# Fitting a minibinder to the protease Prp

A tyrosine sits in the middle of a long helix on Prp, offering a partner both an aromatic ring to lean on and a hydroxyl to hydrogen-bond with. The protein, a ribosomal processing cysteine protease from Acholeplasmataceae, was the target for a 63-residue minibinder.

Target sequence: MITVKFTYENKEIKKISVSGHSLYNKEGLDIVCSSVSTAVIYSIRLLEANNEKFSYTEDKEKPEITILVKESSSHTKIVLDNLKVLLEDLSKDYPKNIKIKEALK

Starting binder: HSSFSFFFSYKDYPAAILLLEKSLEYFEDQLKDDPDNKELLKIMEEIVEFIKELMEQMAEEEQ

The two are predicted to dock like this:
């Protein structure tokens, strides 16, 4: 199961962590894994392309990738709000493989 | 561009491209309410470039 956690500050996304394994199909054939990876990687590339103030970390052992906002901006908000929508839509399509958790409920 | 050793590889190019097309639809819907939003248009242009990159990579791996 993939676990996605959103942490908010001032009603904006401050941190996103994505961890675990989808277990939908064999490694290399798992459309759920590929779709989640695309969403996360492209969000990072969009932030990098506009020189936004953020960081990301990767833990290969869990596995886990985390995006942390260092300085809020309209561009960062737009990119991460879209990432949230994509991951929520994927969770609706694959509810047994993706779980969404929010830190400030 | 940095290479990721991310546990979720996007080696499934058709799935990745479909996801990016869904992202474009999301932004197109937002442009209906704010059609001159230059930030949205710039982000959409970047997504189109990512789709082109994936299509090139997919074509190279099919050879």
């Amino acid at each position: 199961m993939i676990t996605v956690k959103f942490t908010y500050e001032n009603k904006e996304i401050k941190k996103i962590s994505v961890s675990g394994h989808s277990l939908y199909n064999k490694e290399g054939l798992d459309i759920v894994c590929s779709s989640v990876s695309t969403a996360v990687i492209y969000s990072i590339r969009l932030l990098e392309a506009n020189n936004e103030k953020f960081s990301y970390t990767e833990d290969k052992e869990k596995p886990e990738i985390t995006i942390l906002v260092k300085e809020s901006s309209s561009h960062t908000k737009i990119v991460l709000d879209n990432l949230k929508v994509l991951l929520e839509d994927l969770s609706k399509d694959y509810p047994k493989n993706i779980k969404i958790k929010e830190a400030l409920k | 561009h940095s290479s990721f050793s991310f546990f979720f590889s996007y080696k499934d190019y058709p799935a990745a491209i479909l996801l990016l097309e869904k992202s474009l639809e999301y932004f197109e819907d937002q442009l209906k309410d704010d059609p001159d939003n230059k930030e949205l248009l710039k982000i959409m242009e970047e997504i189109v470039e990512f789709i082109k990159e994936l299509m090139e990579q997919m074509a190279e791996e099919e050879q």

Every structure and binding outcome described here was computed, and none was measured.

The starting binder laid a phenylalanine-rich N-terminal loop against the target's strands and the helix carrying that tyrosine, Tyr42. Two binder helices covered the neighbouring surface, including the target's Leu46, Ile78 and Leu86. In each round, a script made one replacement in the parent, meaning the best design so far.

## Round 1: S9L

Put simply, S9L was predicted to leave the binder sticking about as tightly as before. Ser9, in the binder's loop, had only grazed the target's Cys33, Ser34 and Ser37, and leucine merely brushed Gly28 instead. A hydrophobic side chain helps mainly when it can be buried, and this one apparently found nowhere to settle. The parent stayed.

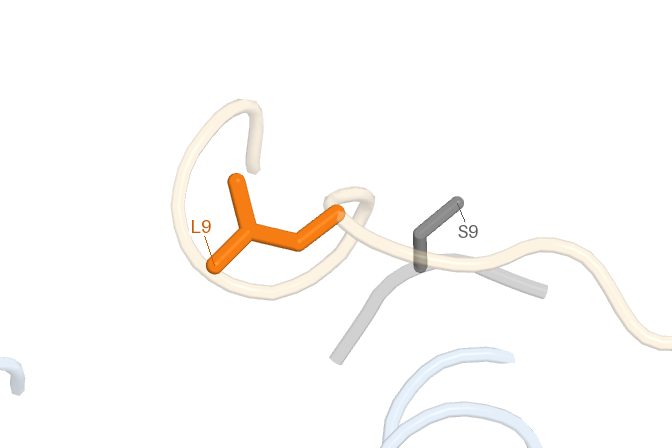
S9L with the old binder overlaid on the new pose, the old side chain gray and the new one orange; target residues, blue in these close-ups, are too distant to appear here. Here and below, any dashes link polar atoms that lie close in one sampled model; the text goes by what most predictions agree on, which may be fewer bonds.

## Round 2: I47T

The predicted effect of I47T on binding was positive. Ile47, in the binder's second helix, had made no lasting contact with the target, whereas threonine packed against the target's Tyr42 and hydrogen-bonded to it. Threonine keeps isoleucine's branched shape but is smaller and carries a hydroxyl, which plausibly suits a partner that is part ring and part polar group.

The binder's Ser23 also settled against Tyr42, and its Phe7 reached the target's Ser37. Meanwhile, binder residues Leu19 and Leu20 lost touch with the target's Thr38, and Leu19 also left Leu90. This variant became the parent.

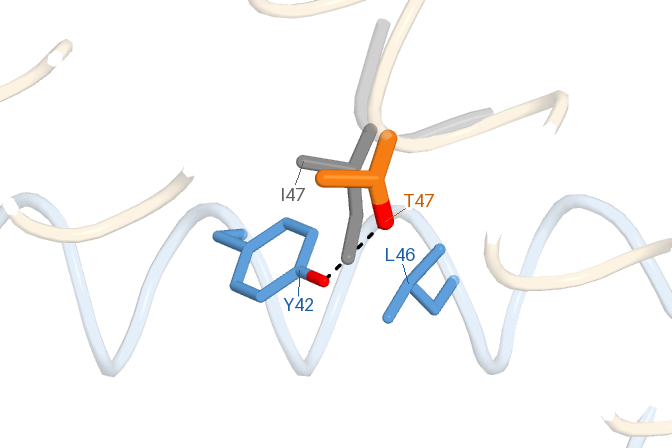
I47T beside the target's Tyr42 and Leu46.

## Round 3: L19V

For the L19V variant, the computed strength of binding grew. Leu19, in the binder's first helix, had rested on the target's Ser35, Ala39 and Leu86. Valine kept those partners and added Thr38, and the binder's Leu20 regained Thr38 too. The shorter side chain may have let the helix sit more snugly against the target.

In the binder's loop, Phe6 picked up the target's Glu58 and Phe8 its Ser37, while Tyr10 let go of the target's Leu29 and Ser34. L19V was carried forward alongside I47T.

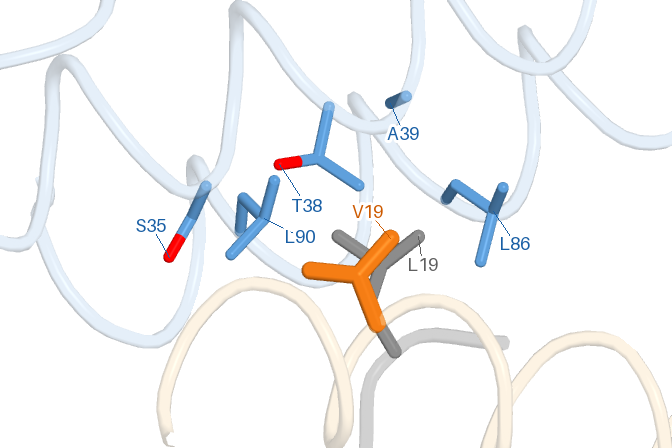
L19V among the target's Ser35, Thr38, Ala39, Leu86 and Leu90.

## Round 4: S3P

Binding to the target under S3P was preserved in the prediction. Ser3, near the binder's N-terminus, had scarcely reached the target's Glu58, and proline made no persistent contact. The binder's Phe6 also slipped off Glu58. Proline restricts the backbone, but this loosely attached position seemed to tolerate that. The replacement was not kept.

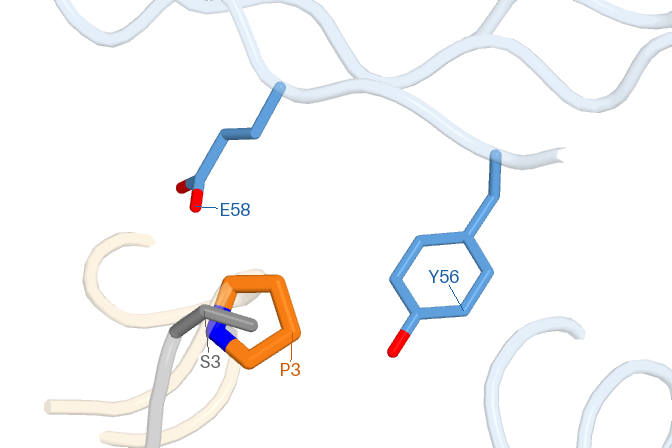
S3P near the target's Tyr56 and Glu58.

## Round 5: A16H

A16H made the binder stick less tightly, according to the model. Ala16, in the binder's first helix, had packed on the target's Thr38. Histidine did so too and added a hydrogen bond, but the surroundings shifted. The binder's Asp12 lost its backbone hydrogen bond to the target's Ser34, its Leu20 left Thr38, and its Phe7 left Val18.

New contacts from the binder's His1 to the target's Tyr56, and from its Phe4 to Ser37, did not make up the difference. The likely reading is that a ring was too bulky where a methyl group had fitted. Alanine stayed.

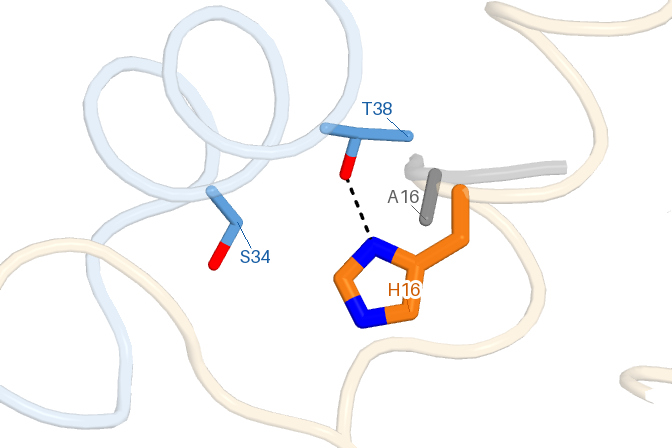
A16H against the target's Ser34 and Thr38.

## Round 6: F4L

The effect of F4L on modelled binding was neutral. Phe4, in the binder's loop, had covered a hydrophobic patch formed by the target's Ile41, Ile44, Tyr56 and Ile65. Leucine held only Tyr56 and Ile65 of these, but gained a backbone hydrogen bond to the target's Glu58, which may have offset the lost packing. Elsewhere, the binder's Tyr10 met the target's Cys33 and its Phe6 left Glu58. The parent was unchanged.

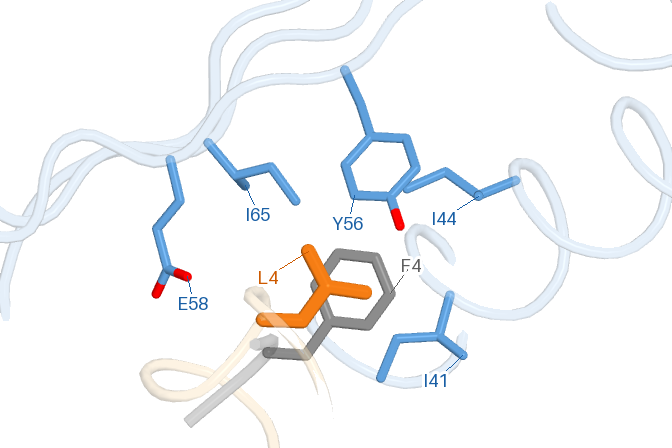
F4L with the target's Ile41, Ile44, Tyr56, Glu58 and Ile65.

## Round 7: D12E

With D12E, the predicted strength of binding persisted. The binder's Asp12 had made a backbone hydrogen bond to the target's Ser34. Glutamate retained it and, being longer, also packed on the target's Asp30, Ile31 and Ser34. The binder's Phe6 and Phe7 lost the target's Glu58 and Val18, respectively. A backbone bond can survive a change of side chain, which may be why either acid served. Aspartate was retained.

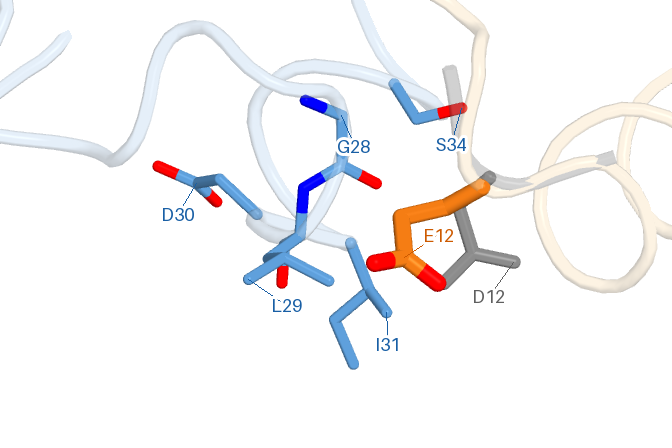
D12E beside the target's Gly28, Leu29, Asp30, Ile31 and Ser34.

## Round 8: S2L

Predicted binding under S2L was essentially unchanged. The binder's Ser2 had no settled partner, while leucine reached the target's Ile41, Ile44 and Tyr56. That looks like a good chemical match, and the contacts do not explain why it brought no gain, although the binder's Phe4 already used the same patch. The parent stood.

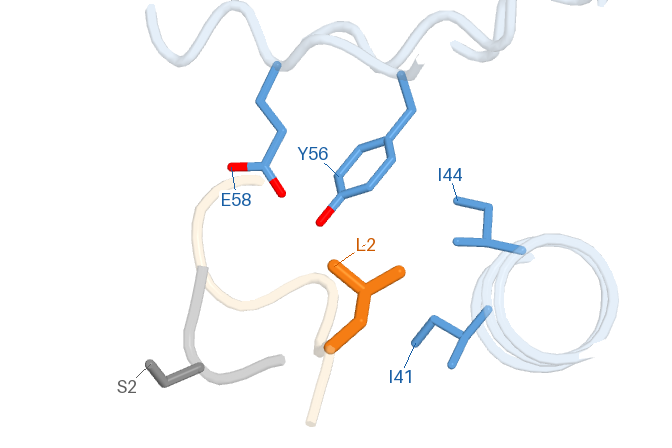
S2L near the target's Ile41, Ile44, Tyr56 and Glu58, with the old binder overlaid on the new pose.

## Round 9: Y26W

In short, Y26W left the binder's expected grip much as it was. Tyr26, in the binder's first helix, had packed on the target's Val85 and Leu86 and hydrogen-bonded to Asp89. Tryptophan, which lacks the hydroxyl, gave up that bond and lay across the target's Asp81, Asn82 and Val85.

The binder's Glu39 and Ile43 both lost the target's Ile78, while Glu39 gained packing and a backbone hydrogen bond at the target's His75. The exchange appeared roughly even, and tyrosine stayed.

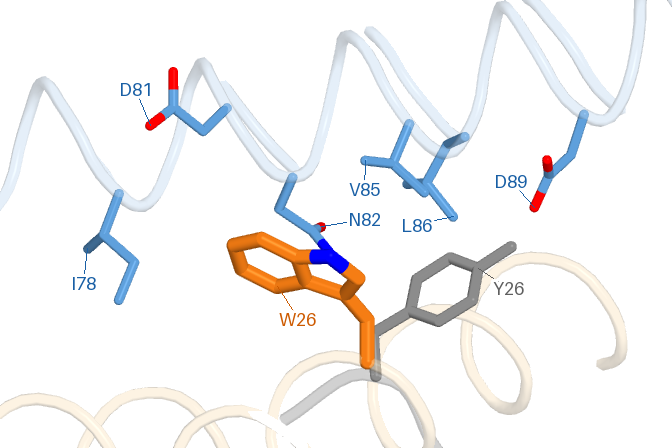
Y26W with the target's Ile78, Asp81, Asn82, Val85, Leu86 and Asp89.

## Round 10: I43R

The computed effect of I43R on binding was negative. Ile43, in the binder's second helix, had nestled against the target's Leu46, His75 and Ile78. Arginine traded that packing for hydrogen bonds to the target's Asn50 and His75. The binder's Glu46 also bonded to Asn50, while its Lys42 stopped doing so.

Polar groups must give up water to bond with each other, so these new bonds probably could not repay the loss of a well-fitted hydrophobic side chain. The replacement was dropped.

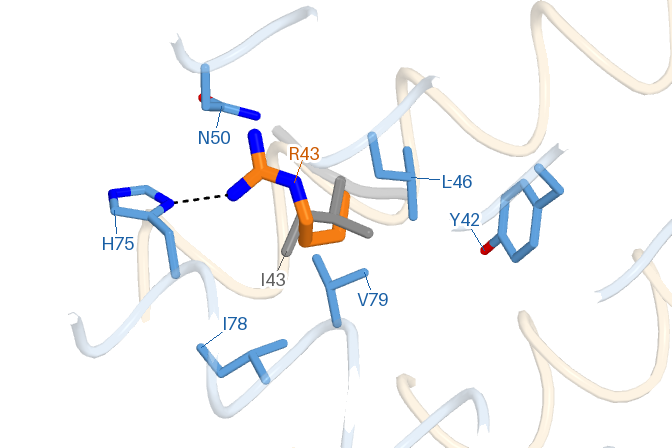
I43R among the target's Tyr42, Leu46, Asn50, His75, Ile78 and Val79.

## Round 11: K42N

For the K42N variant, modelled binding strength held steady. Lys42, in the binder's second helix, had hydrogen-bonded to the target's Asn50, which the shorter asparagine could hardly reach. In the binder's loop, Ser5 bonded to the target's Glu58 as Phe6 moved off it. The lysine's bond thus seemed dispensable, suggesting that its loss was not the main trouble in round 10. The parent remained.

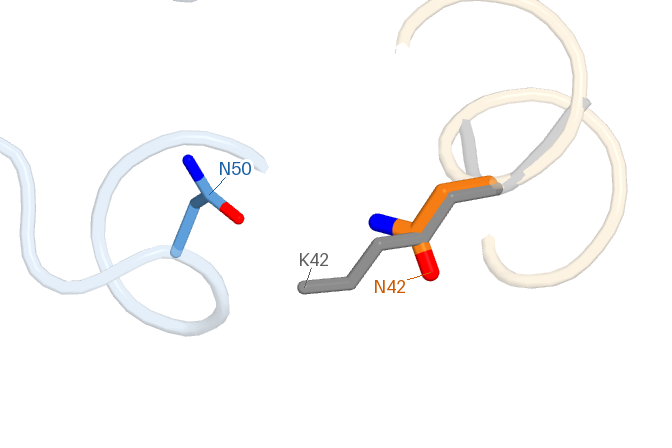
K42N opposite the target's Asn50.

## Round 12: F50Y

Binding under F50Y was predicted to be preserved. Phe50, in the binder's second helix, had leaned on the target's Tyr42 and Arg45, and tyrosine did the same, with no bond from its added hydroxyl. The binder's Ser23 lost its hydrogen bond to Tyr42 and its contact with the target's Leu86. The binder's Tyr26 gained the target's Asn82, and its Phe6 left Glu58. With no net benefit, phenylalanine stayed.

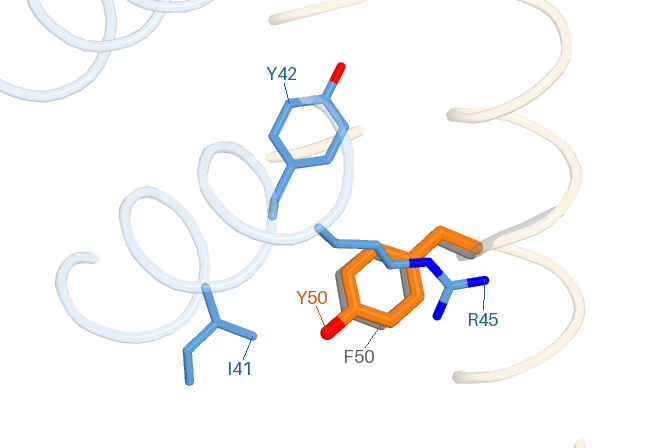
F50Y beside the target's Ile41, Tyr42 and Arg45.

## Round 13: K11P

Put simply, K11P had the binder holding on about as well as before in the model. Lysine and proline at this position in the binder's loop both just skimmed the target's Ser34, so there was probably little to lose. The binder's Phe6 and Phe8 came off the target's Glu58 and Ser37, respectively, at no evident cost. Proline was not adopted.

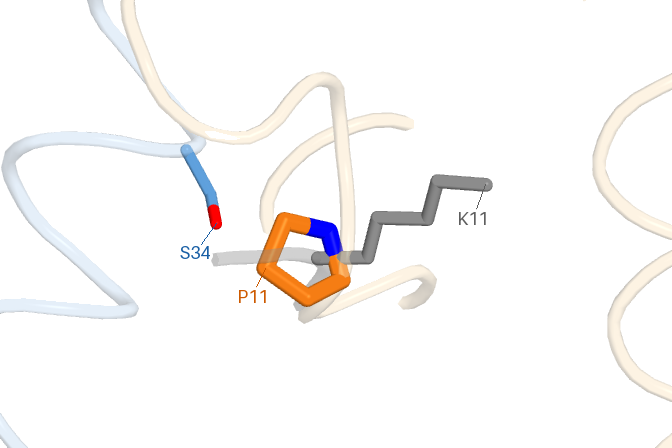
K11P near the target's Ser34.

## Round 14: S5Y

The expected effect of S5Y on binding was neutral. Ser5, in the binder's loop, had made only glancing contact with the target's Glu58 and Lys60, and the much larger tyrosine did no more. This charged edge apparently offered the ring no pocket. The binder's Phe6 again left Glu58, a contact that had repeatedly vanished without consequence. The parent carried on.

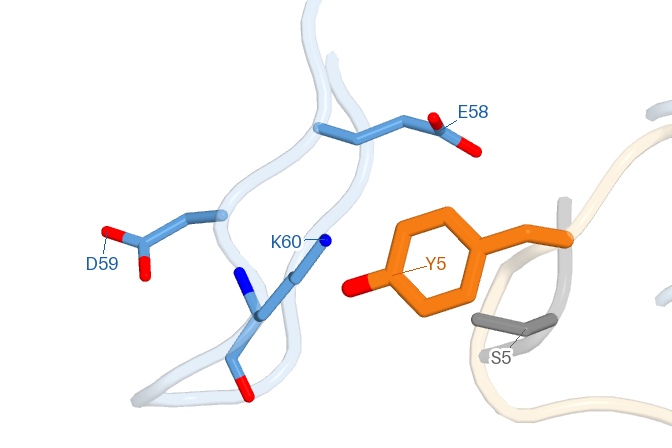
S5Y alongside the target's Glu58, Asp59 and Lys60.

## Round 15: F50E

With F50E, the computed strength of binding stayed level. The binder's Phe50 had packed on the target's Tyr42 and Arg45, and glutamate formed a salt bridge with Arg45 instead. Arginine has both a flat face and a positive charge, which may explain why phenylalanine, tyrosine and glutamate all served here.

As in round 12, the binder's Tyr26 gained the target's Asn82, its Ser23 lost the bond to Tyr42, and its Phe6 left Glu58. The binder's Leu20 also lost the target's Thr38. The replacement was set aside.

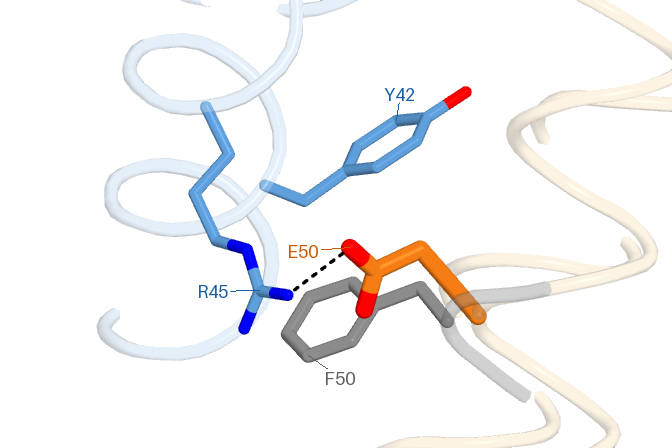
F50E with the target's Tyr42 and Arg45.

## Round 16: S3Y

Binding to the target under S3Y was maintained in the prediction. Like the serine before it, tyrosine at this binder position only brushed the target's Glu58. Together with the proline in round 4, this suggested a position largely indifferent to its side chain. The parent was kept.

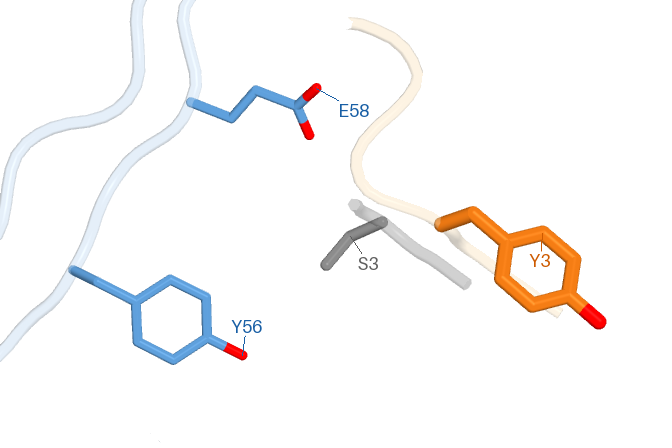
S3Y near the target's Tyr56 and Glu58.

## What Prp wants from a binder

The best design combined I47T + L19V. It was predicted to bind far better than the starting binder, with a confidently modelled interface.

Final binder: HSSFSFFFSYKDYPAAILVLEKSLEYFEDQLKDDPDNKELLKIMEETVEFIKELMEQMAEEEQ

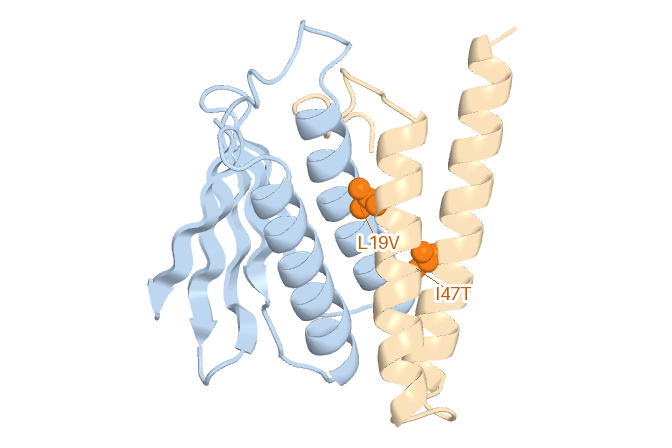
The whole final complex, with the target pale blue, the binder pale orange and the side chains that differ from the start shown as orange spheres.

The predictions favored a close, chemically matched fit along the target's helices. On the binder, that meant a small hydroxyl-bearing threonine at 47 to meet the target's Tyr42, and a compact valine at 19 against the target's Thr38, Ala39 and Leu86. It also meant keeping binder position 16 small beside Thr38, and position 43 hydrophobic against the target's Leu46, His75 and Ile78. Bulk at 16 and a long, charged side chain at 43 were the things to avoid, even though each brought new hydrogen bonding.

Other binder positions allowed a choice: phenylalanine or leucine at 4, either acid at 12, tyrosine or tryptophan at 26, lysine or asparagine at 42, and a ring or glutamate at 50, facing the target's Arg45. The binder's Phe7, Phe8, Leu20, Ser23, Phe27, Glu39 and Glu53 also formed part of the interface, but were never varied. Replacements at binder loop positions 2, 3, 5, 9 and 11 left predicted binding about the same. Both predicted gains came from slightly smaller side chains in the binder's helices, where they faced the target helix bearing Tyr42.